Scientist: The target is the pyridoxamine 5'-phosphate oxidase N-terminal domain-containing protein from Candidatus Schekmanbacteria.

Target sequence: MAKISAPKVTGGLKKAMEASGVRLKENLTSEKVEQAIIEYLDENNVLHLATVSKDSEPRATPIEYRNKGLTIYLFSEGGIKIINIKNNPKVSVSIASPYNRHKDYFGSRGLQIWGKAHVYTKKENPDVFRECLSVMQINENMLPSDFLFKVIKIEPDRGKYMDARKGFWSVTWVK

Starting minibinder: NDDNDWITDFAFLAIIRYYDKVKKDYPGVKLKVTASSLFKEFKKALAEGVKNPLAYVFKILKDDAERNM

Modelled complex:
């Protein structure tokens, strides 16, 4: 069962939240937090993938995704992010939503996920490859046969979720 | 390696989706271009510095469908 924690909100921040109508959820459970994260993932379709080269060069890559629960699926023809993942499977993901900061100081929403990425191909891992195509709604018959496509499956280890208007403030989820 | 990998991944998905849309919009038309050839044309156009490689490739496909209507 995942471990959930969130900081206590006191003092001026608590007063500002109350004045803005923000009511943080009490008694956070792993199920409630996981469902909120899944709902946020379902609302988005692009994430920013952080990978690192063997020389410690960071790479932030915008990429379309789909999720199945907390598991994240990416589809790629290749590139530096694939090389980085094969050298170091530790990745992180960020998603954030625009908000009207002039009208709502607490309107920001965002998610960070740390996890491990695995690269699969049709030849080496046909079941995982087909699963990814299904999750991403890609028709396998449309794929050119002369390219080596990859699926990237990200298994989350921990995350941080922010959506104050839904009652989540700096919530930590650890698998 | 190629710093355009993120552009290529978005473009590939767009090409697949547009190819499927054109097949639906022009039912029964026998397309001469393939998804493979369009993706190859996209990568070539990107490397050659074409201003809008995706729009270029979309026009190739739409023109093919209209010529064979």
């Amino acid at each position: 069962m995942a471990k959930i924690s969130a900081p206590k909100v006191t003092g001026g921040l608590k007063k500002a939240m109350e004045a803005s109508g923000v009511r943080l959820k009490e008694n956070l459970t792993s199920e409630k937090v996981e469902q909120a994260i899944i709902e946020y993932l379902d609302e988005n379709n692009v994430l920013h993938l952080a990978t690192v080269s063997k020389d410690s060069e960071p790479r932030a890559t915008p990429i379309e995704y789909r999720n199945k629960g907390l598991t994240i699926y990416l589809f790629s023809e290749g590139g530096i992010k694939i090389i980085n993942i094969k050298n170091n499977p530790k990745v992180s993901v960020s998603i954030a939503s625009p908000y009207n900061r002039h009208k709502d100081y607490f309107g920001s929403r965002g998610l960070q996920i740390w996890g491990k990425a695995h690269v699969y191909t049709k030849k080496e891992n046909p079941d995982v490859f087909r699963e990814c195509l299904s999750v991403m709604q890609i028709n396998e018959n449309m794929l050119p046969s002369d390219f080596l496509f990859k699926v990237i499956k990200i298994e989350p280890d921990r995350g941080k979720y922010m959506d104050a208007r839904k009652g989540f403030w700096s919530v930590t989820w650890v698998k | 390696n190629d710093d355009n990998d993120w552009i290529t991944d978005f473009a590939f998905l767009a090409i697949i989706r547009y190819y499927d849309k054109v097949k639906k919009d022009y039912p029964g038309v026998k397309l001469k271009v393939t998804a493979s050839s369009l993706f190859k044309e996209f990568k070539k156009a990107l490397a050659e510095g074409v201003k809008n490689p995706l729009a270029y490739v979309f026009k190739i496909l739409k023109d093919d469908a209209e010529r064979n209507m």

Every structure and binding effect here is a computer prediction, not a measurement.

The first variant has T8G, L13Y and R17K in binder helix 1, and S36H in helix 2. T8 grazes target E77, L13 rests on target E64 and I138, R17 salt-bridges that same glutamate, and S36 meets target P144 and D146. Would you expect these swaps to destabilise the complex?

Colleague: Yes, it is predicted to be greatly destabilised. No reliable bound arrangement emerges, so there are no contacts to show which swap is responsible.

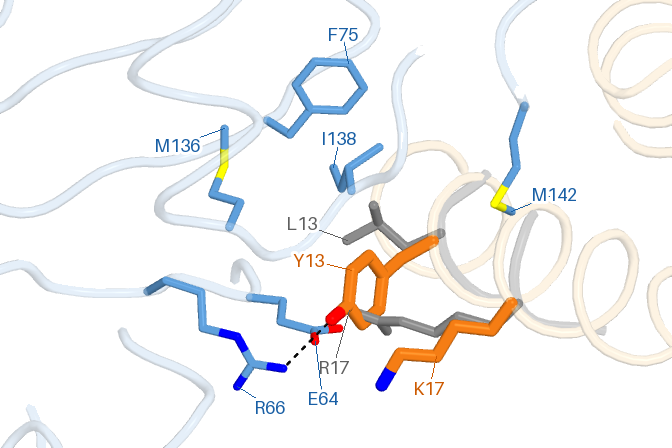
L13Y and R17K are shown near target E64, F75 and I138, with old side chains gray, new ones orange and target residues blue. These views use one predicted model apiece and draw its polar contacts as dashes; the description keeps to bonds found in a majority of the models.

Scientist: Binder D2, in the opening loop, brushes target R59 and I80, while Y56 in helix 3 has no lasting target contact. With D2N and Y56L, does the modelled binder become less sticky?

Colleague: No, it is predicted to be stickier, and becomes the incumbent, the design we build on. Neither position gains contacts, but binder W6, I16 and F39 now reach target T61, I138 and F149, respectively. The benefit may be indirect, and neither swap can claim it alone.

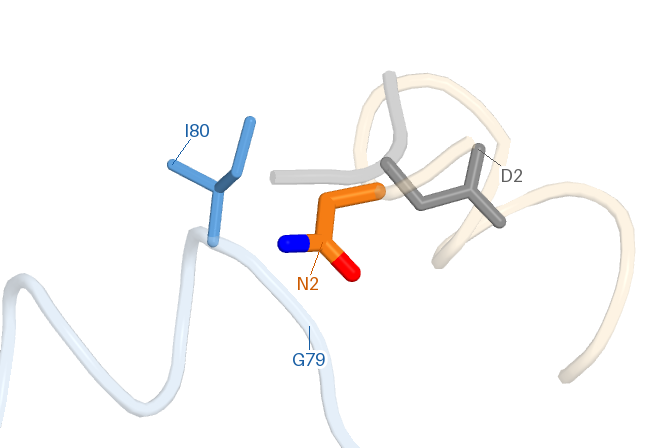
D2N is shown beside target G79 and I80.

Scientist: In helix 1, binder D5 salt-bridges target R59 and K81. In helix 2, A35 touches target M142, F39 lies against target E77, P144, F147 and F149, and K43 pairs with target E77. Any binding penalty from D5W, A35V, F39Y and K43A?

Colleague: Yes, a large predicted penalty. W5 and A43 lose steady contact, Y39 keeps only target F147, and V35 shifts to target P144. Tryptophan may be too bulky for its site, though the losses along helix 2 could matter as much.

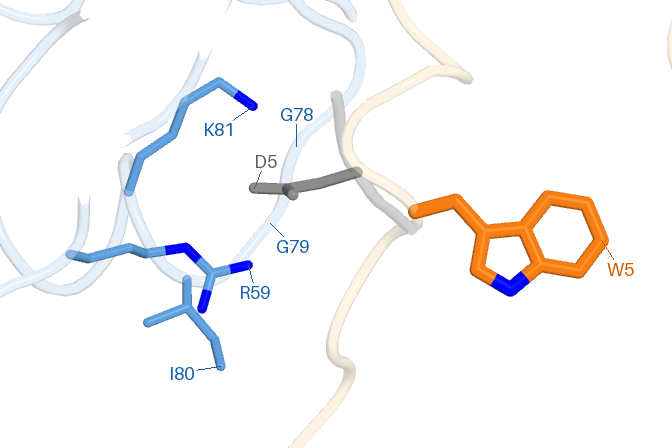
D5W is shown with target R59, G79, I80 and K81.

Scientist: Binder F12, in helix 1, nestles against target F75, L143 and F149, while binder D5, R17 and K43 form salt bridges. After D5Q, F12V, R17G and K43A, is binding more or less avid?

Colleague: Far less avid, the prediction says. Q5 hydrogen-bonds to target E77, but the swapped positions lose their salt bridges, and V12 scarcely reaches the target's rings. Reduced hydrophobic packing and lost charge pairing may both contribute.

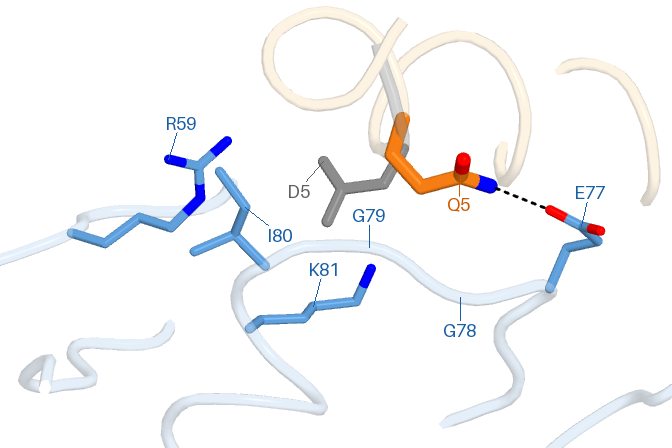
D5Q is shown among target R59, E77, G78 and G79.

Scientist: Binder D20, in helix 1, skims target M142, and S36 sits against target P144. Could D20G with S36N weaken the interaction?

Colleague: Yes, it is expected to weaken. N36 adds hydrogen bonds to target D146, yet binder W6 loses target T61 and I16 loses target I138. Flexible glycine may loosen the helix, or asparagine may nudge the binder out of position.

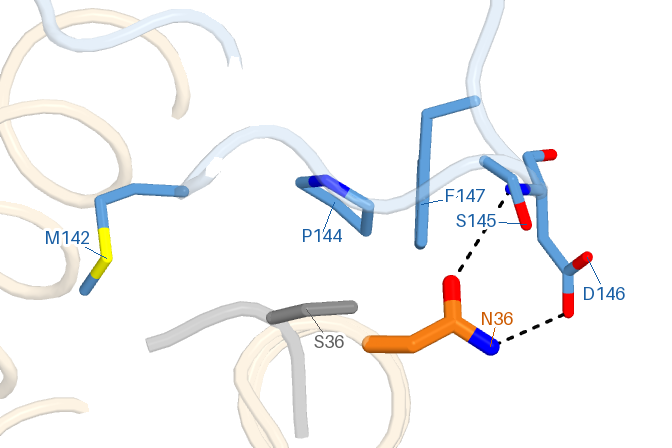
S36N is shown near target P144, D146 and F147.

Scientist: Binder F10, in helix 1, covers target strand residues V46, P62, I63 and E64. Combine F10H with D5E, D20Q and S36Y, at the positions facing target K81, M142 and P144. How does the affinity compare with the incumbent's?

Colleague: Its predicted affinity falls far short. E5 keeps the salt bridges and Q20 hydrogen-bonds to the backbone of target N139, but H10 only grazes target E64 and Y36 has no stable partner. Polar histidine plausibly suits that largely hydrophobic patch poorly, though its effect isn't isolated.

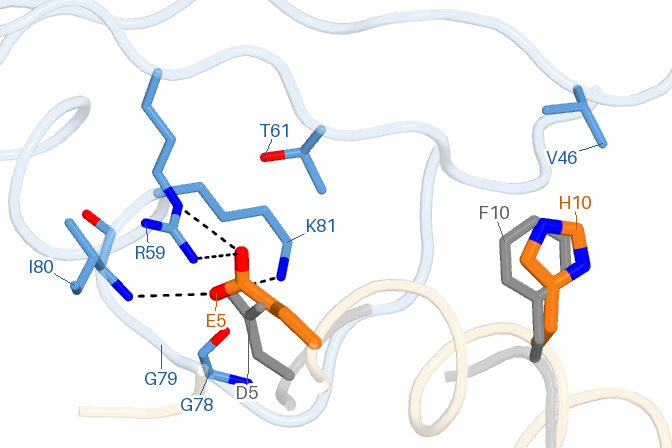
D5E and F10H are shown with target V46, R59, T61 and K81.

Scientist: Binder R17 pairs with target E64, and S36 leans on target P144. Would you expect R17E with S36Y to destabilise the complex?

Colleague: Yes, the computed complex is less stable. E17 loses the salt bridge, as expected for an acid facing an acid. Y36 lies on target P144 and F147 while binder F39 loses both, suggesting that tyrosine displaces its neighbour.

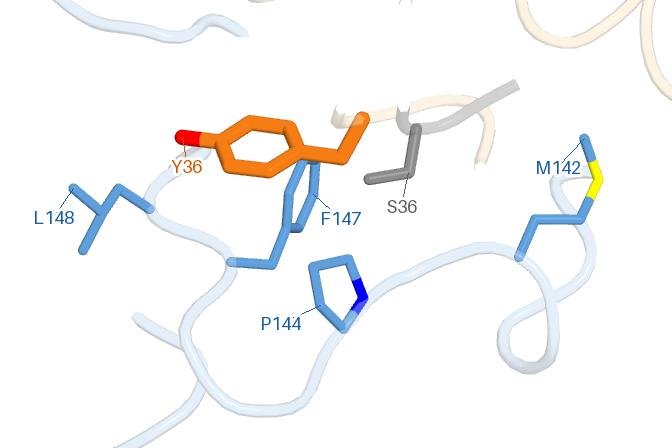
S36Y is shown beside target M142, P144 and F147.

Scientist: Besides its salt bridges, binder D5 hydrogen-bonds to the backbone of target I80 and K81. Y19, in helix 1, rests on target M142. With D5E and Y19H, does the binder become less sticky?

Colleague: Yes, much less sticky in the prediction. E5 retains the salt bridges but loses the backbone bond to target K81, and H19 lets go of target M142. The longer acid may fit poorly despite its charge, and histidine may cover methionine less well than tyrosine does.

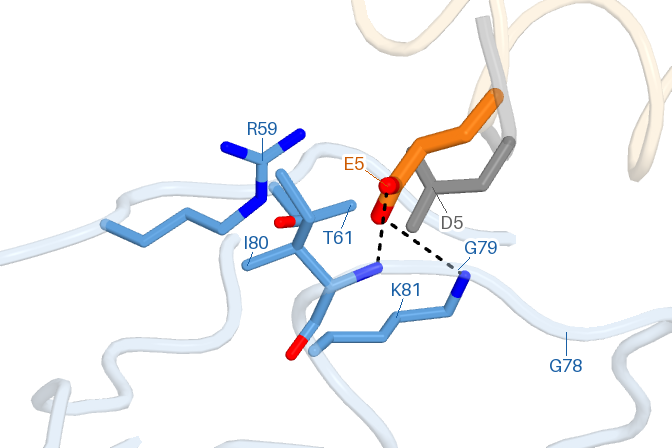
D5E is shown near target R59, I80 and K81.

Scientist: Binder F39 contacts target E77, P144, F147 and F149, whereas A65 in helix 3 has no regular target partner. Any binding penalty from F39M and A65L?

Colleague: None; it's a predicted bonus, and both swaps enter the incumbent. M39 keeps the hydrophobic partners and drops target E77, while L65 stays off the interface. Binder F12 trades target F75 and L143 for E77 and F147, and binder L13 picks up target F75. Flexible methionine may let the interface settle, or leucine may support the fold.

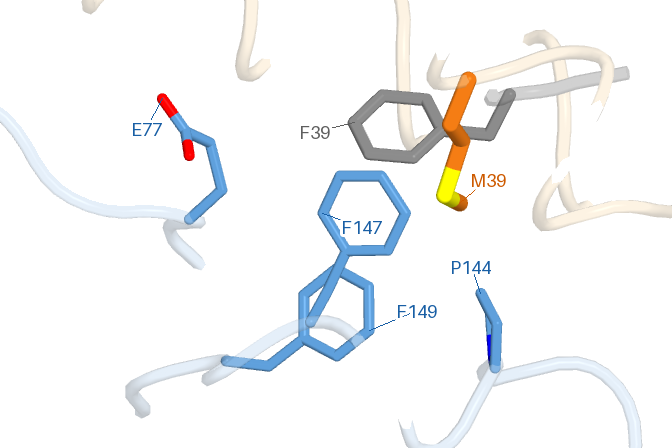
F39M is shown among target E77, P144, F147 and F149.

Scientist: Binder N1, at the loop's tip, brushes target I80, and A35 now touches target P144. After N1S and A35L, is binding more or less avid?

Colleague: Apparently neither; predicted binding is about the same, so the incumbent stays. S1 settles on target I80 and L35 adds target M142, but binder I16 loses that methionine. The gains and loss may cancel.

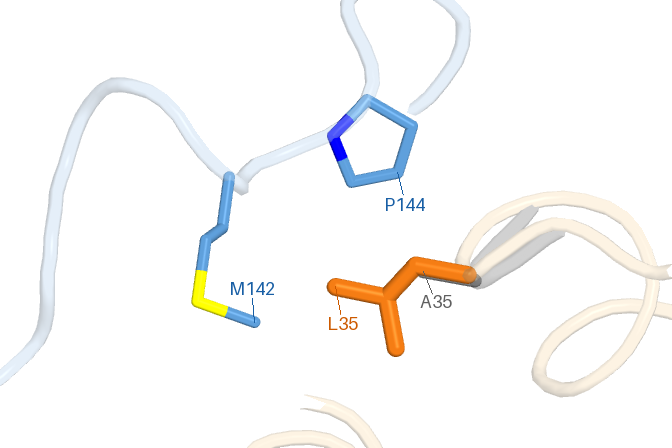
A35L is shown beside target M142 and P144.

Scientist: Binder K40, in helix 2, salt-bridges target D146 and lies along target F147, while N1 just reaches target I80. Could N1Q with K40V weaken the interaction?

Colleague: Yes, the modelled interaction weakens. Q1 makes no lasting contact, and V40 keeps target F147 but cannot pair with the aspartate. Losing lysine's charge is a likely cause.

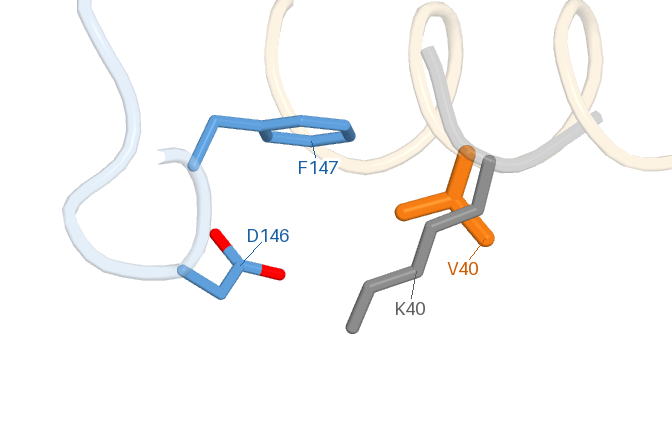
K40V is shown with target D146 and F147.

Scientist: Binder T8 now rests on target E77, and S36 touches target P144 and hydrogen-bonds to target D146. How does a variant with T8W and S36E compare with the incumbent in affinity?

Colleague: It is predicted to fall far short. W8 hardly meets target E77 despite its size, and E36 puts a negative charge beside target D146. Repulsion in place of a hydrogen bond probably contributes.

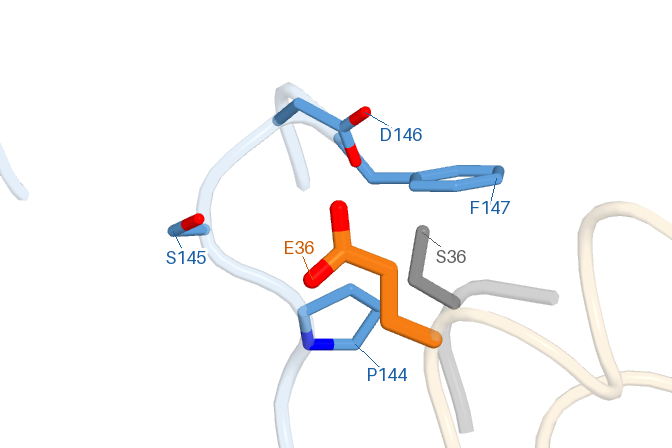
S36E is shown near target P144, D146 and F147.

Scientist: Binder I16, in helix 1, fits against target F75, M142 and L143. R17 pairs with target E64, and A35 and S36 share target P144. Would you expect I16A, R17K, A35E and S36Y to destabilise the complex?

Colleague: Yes, severely, according to the prediction. The binder cannot be placed with confidence, so contacts offer no explanation. Removing hydrophobic bulk while adding charge near a nonpolar patch is one possible cause.

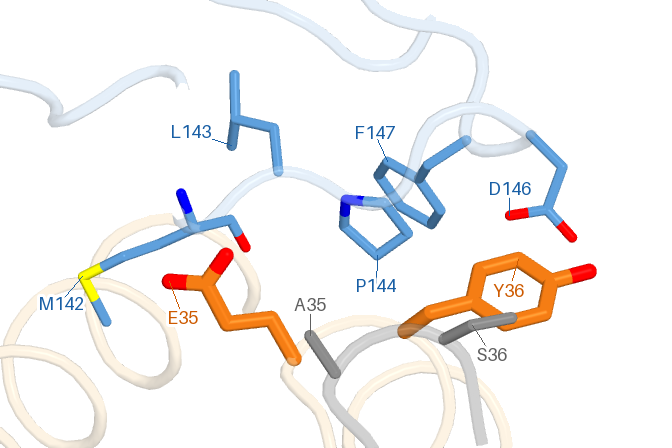
S36Y and A35E are shown with target M142, P144 and D146.

Scientist: Binder D5 pairs with target R59 and K81, T8 meets target E77, F12 contacts target E77, F147 and F149, and I16 covers target F75, M142 and L143. With D5E, T8V, F12Q and I16L, does stickiness drop?

Colleague: Yes, predicted stickiness drops sharply. Q12 hydrogen-bonds to target E77 but gives up the aromatic packing, and V8 only skims that glutamate. L16 loses target F75, and E5 again misses the backbone of target K81. Stripping cover from the target's phenylalanines may be part of the cost.

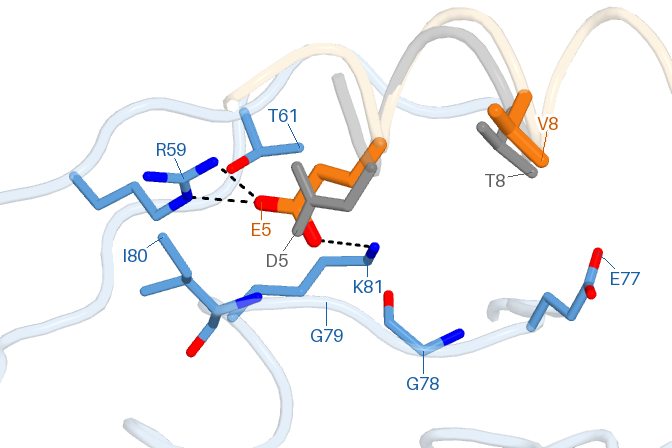
D5E and T8V are shown near target R59, E77 and K81.

Scientist: Binder N2 lightly touches target R59 and I80, and R17 holds its salt bridge to target E64. Any binding penalty from N2L and R17F?

Colleague: Yes, a predicted penalty. L2 finds target I80 and F17 finds target I138, but the bridge is gone, and binder F12 and I16 lose some packing. The new nonpolar contacts apparently don't make up for that.

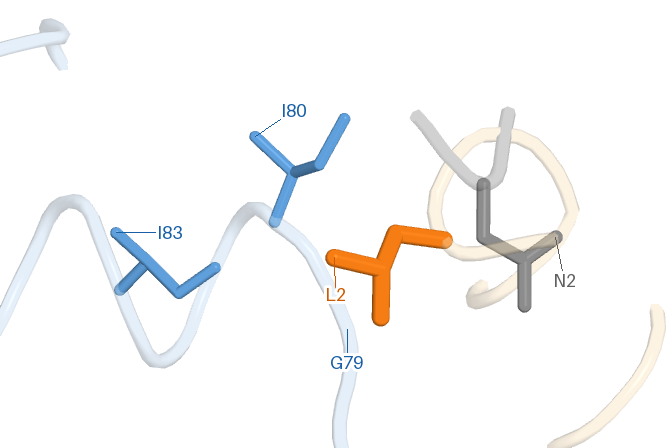
N2L is shown beside target G79, I80 and I83.

Scientist: Binder D5 bridges to target R59 and K81, D20 now contacts target N139 and M142, A35 touches target P144, and N68 in helix 3 has no steady target partner. After D5S, D20E, A35L and N68Q, is binding more or less avid?

Colleague: More avid, the prediction indicates, making this the incumbent. S5 gives up the salt bridges but hydrogen-bonds to target K81 and the backbone of target G78. E20 keeps only target M142, L35 spans target M142 and P144, and Q68 stays unengaged. A compact polar residue may suit position 5 even without charge. No swap is isolated, though, and A35L brought no gain alongside N1S.

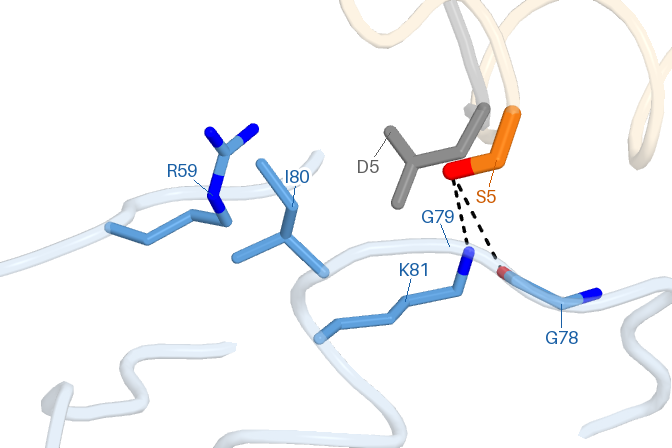
D5S is shown among target R59, G78 and K81.

Scientist: Binder D3, in the opening loop, salt-bridges target R59 and hydrogen-bonds to the backbone of target I80. F10 covers the patch around target V46, L35 meets target M142 and P144, and S36 bonds to target D146. Could D3E, F10E, L35V and S36G weaken the interaction?

Colleague: Yes, it is expected to weaken greatly. E3 keeps the salt bridge without the backbone bond, E10 disengages, V35 loses target M142, and G36 loses the hydrogen bond. An acid probably suits the hydrophobic patch beside target E64 badly, although any of these swaps may contribute.

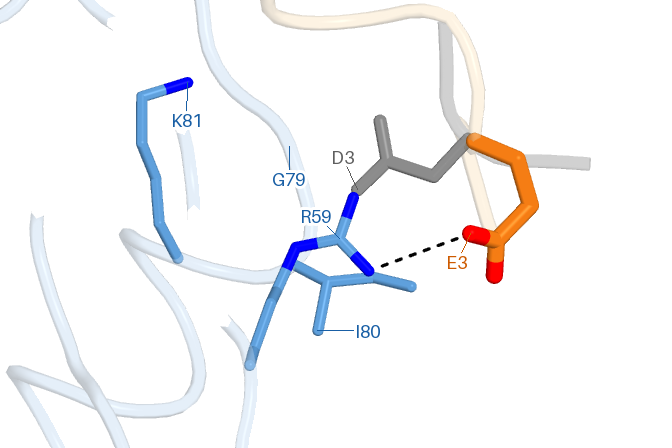
D3E is shown with target R59, G79 and I80.

Scientist: Binder S5 bonds to target G78 and K81, R17 to target E64 and S36 to target D146, while E20 rests on target M142. How does the affinity with S5R, R17I, E20D and S36D compare with the incumbent's?

Colleague: The computed affinity falls far short. D20 keeps target M142, but R5 and I17 have no stable partners, and D36 sits close to target D146. Like charges may repel there, and also where the bulky arginine would face target R59 and K81.

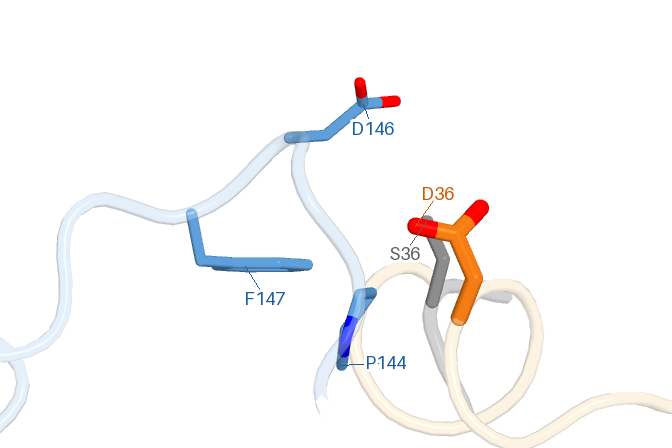
S36D is shown near target P144, D146 and F147.

Scientist: Which design is best overall?

Colleague: The one carrying D2N, D5S, D20E, A35L, F39M, Y56L, A65L and N68Q. It is predicted to bind far better than the start, with a confidently modelled interface.

Final sequence: NNDNSWITDFAFLAIIRYYEKVKKDYPGVKLKVTLSSLMKEFKKALAEGVKNPLALVFKILKDDLERQM

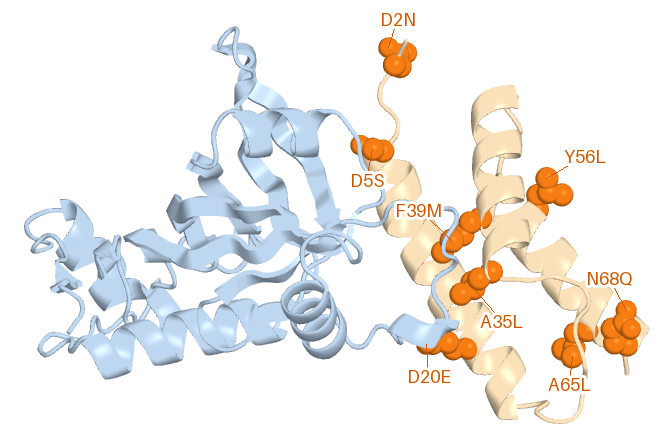
The whole final complex is shown with the target pale blue, the binder pale orange and side chains that differ from the start as orange spheres.

Scientist: What does this target want from a binder?

Colleague: The predictions favor a hydrophobic face on helix 1: F10 on the strands around target V46 and P62, F12 against target F147 and F149, L13 and I16 around target F75, and Y19 on target M142. Helix 2 extends that face with L35 and M39 around target P144.

Around it, they favor complementary charges: binder D3 with target R59, D9 with target K81, R17 with target E64, K40 with target D146, and K43 with target E77. Small hydrogen-bonding side chains do best at binder positions 5 and 36, with serine or aspartate at 5 and serine at 36.

Since the swaps come in groups, single-position lessons remain inferences. Still, the predictions argue against longer side chains at binder position 5, acids or large rings at 36, small or polar replacements for F10 and F12, and giving up the salt bridges of R17 and K40.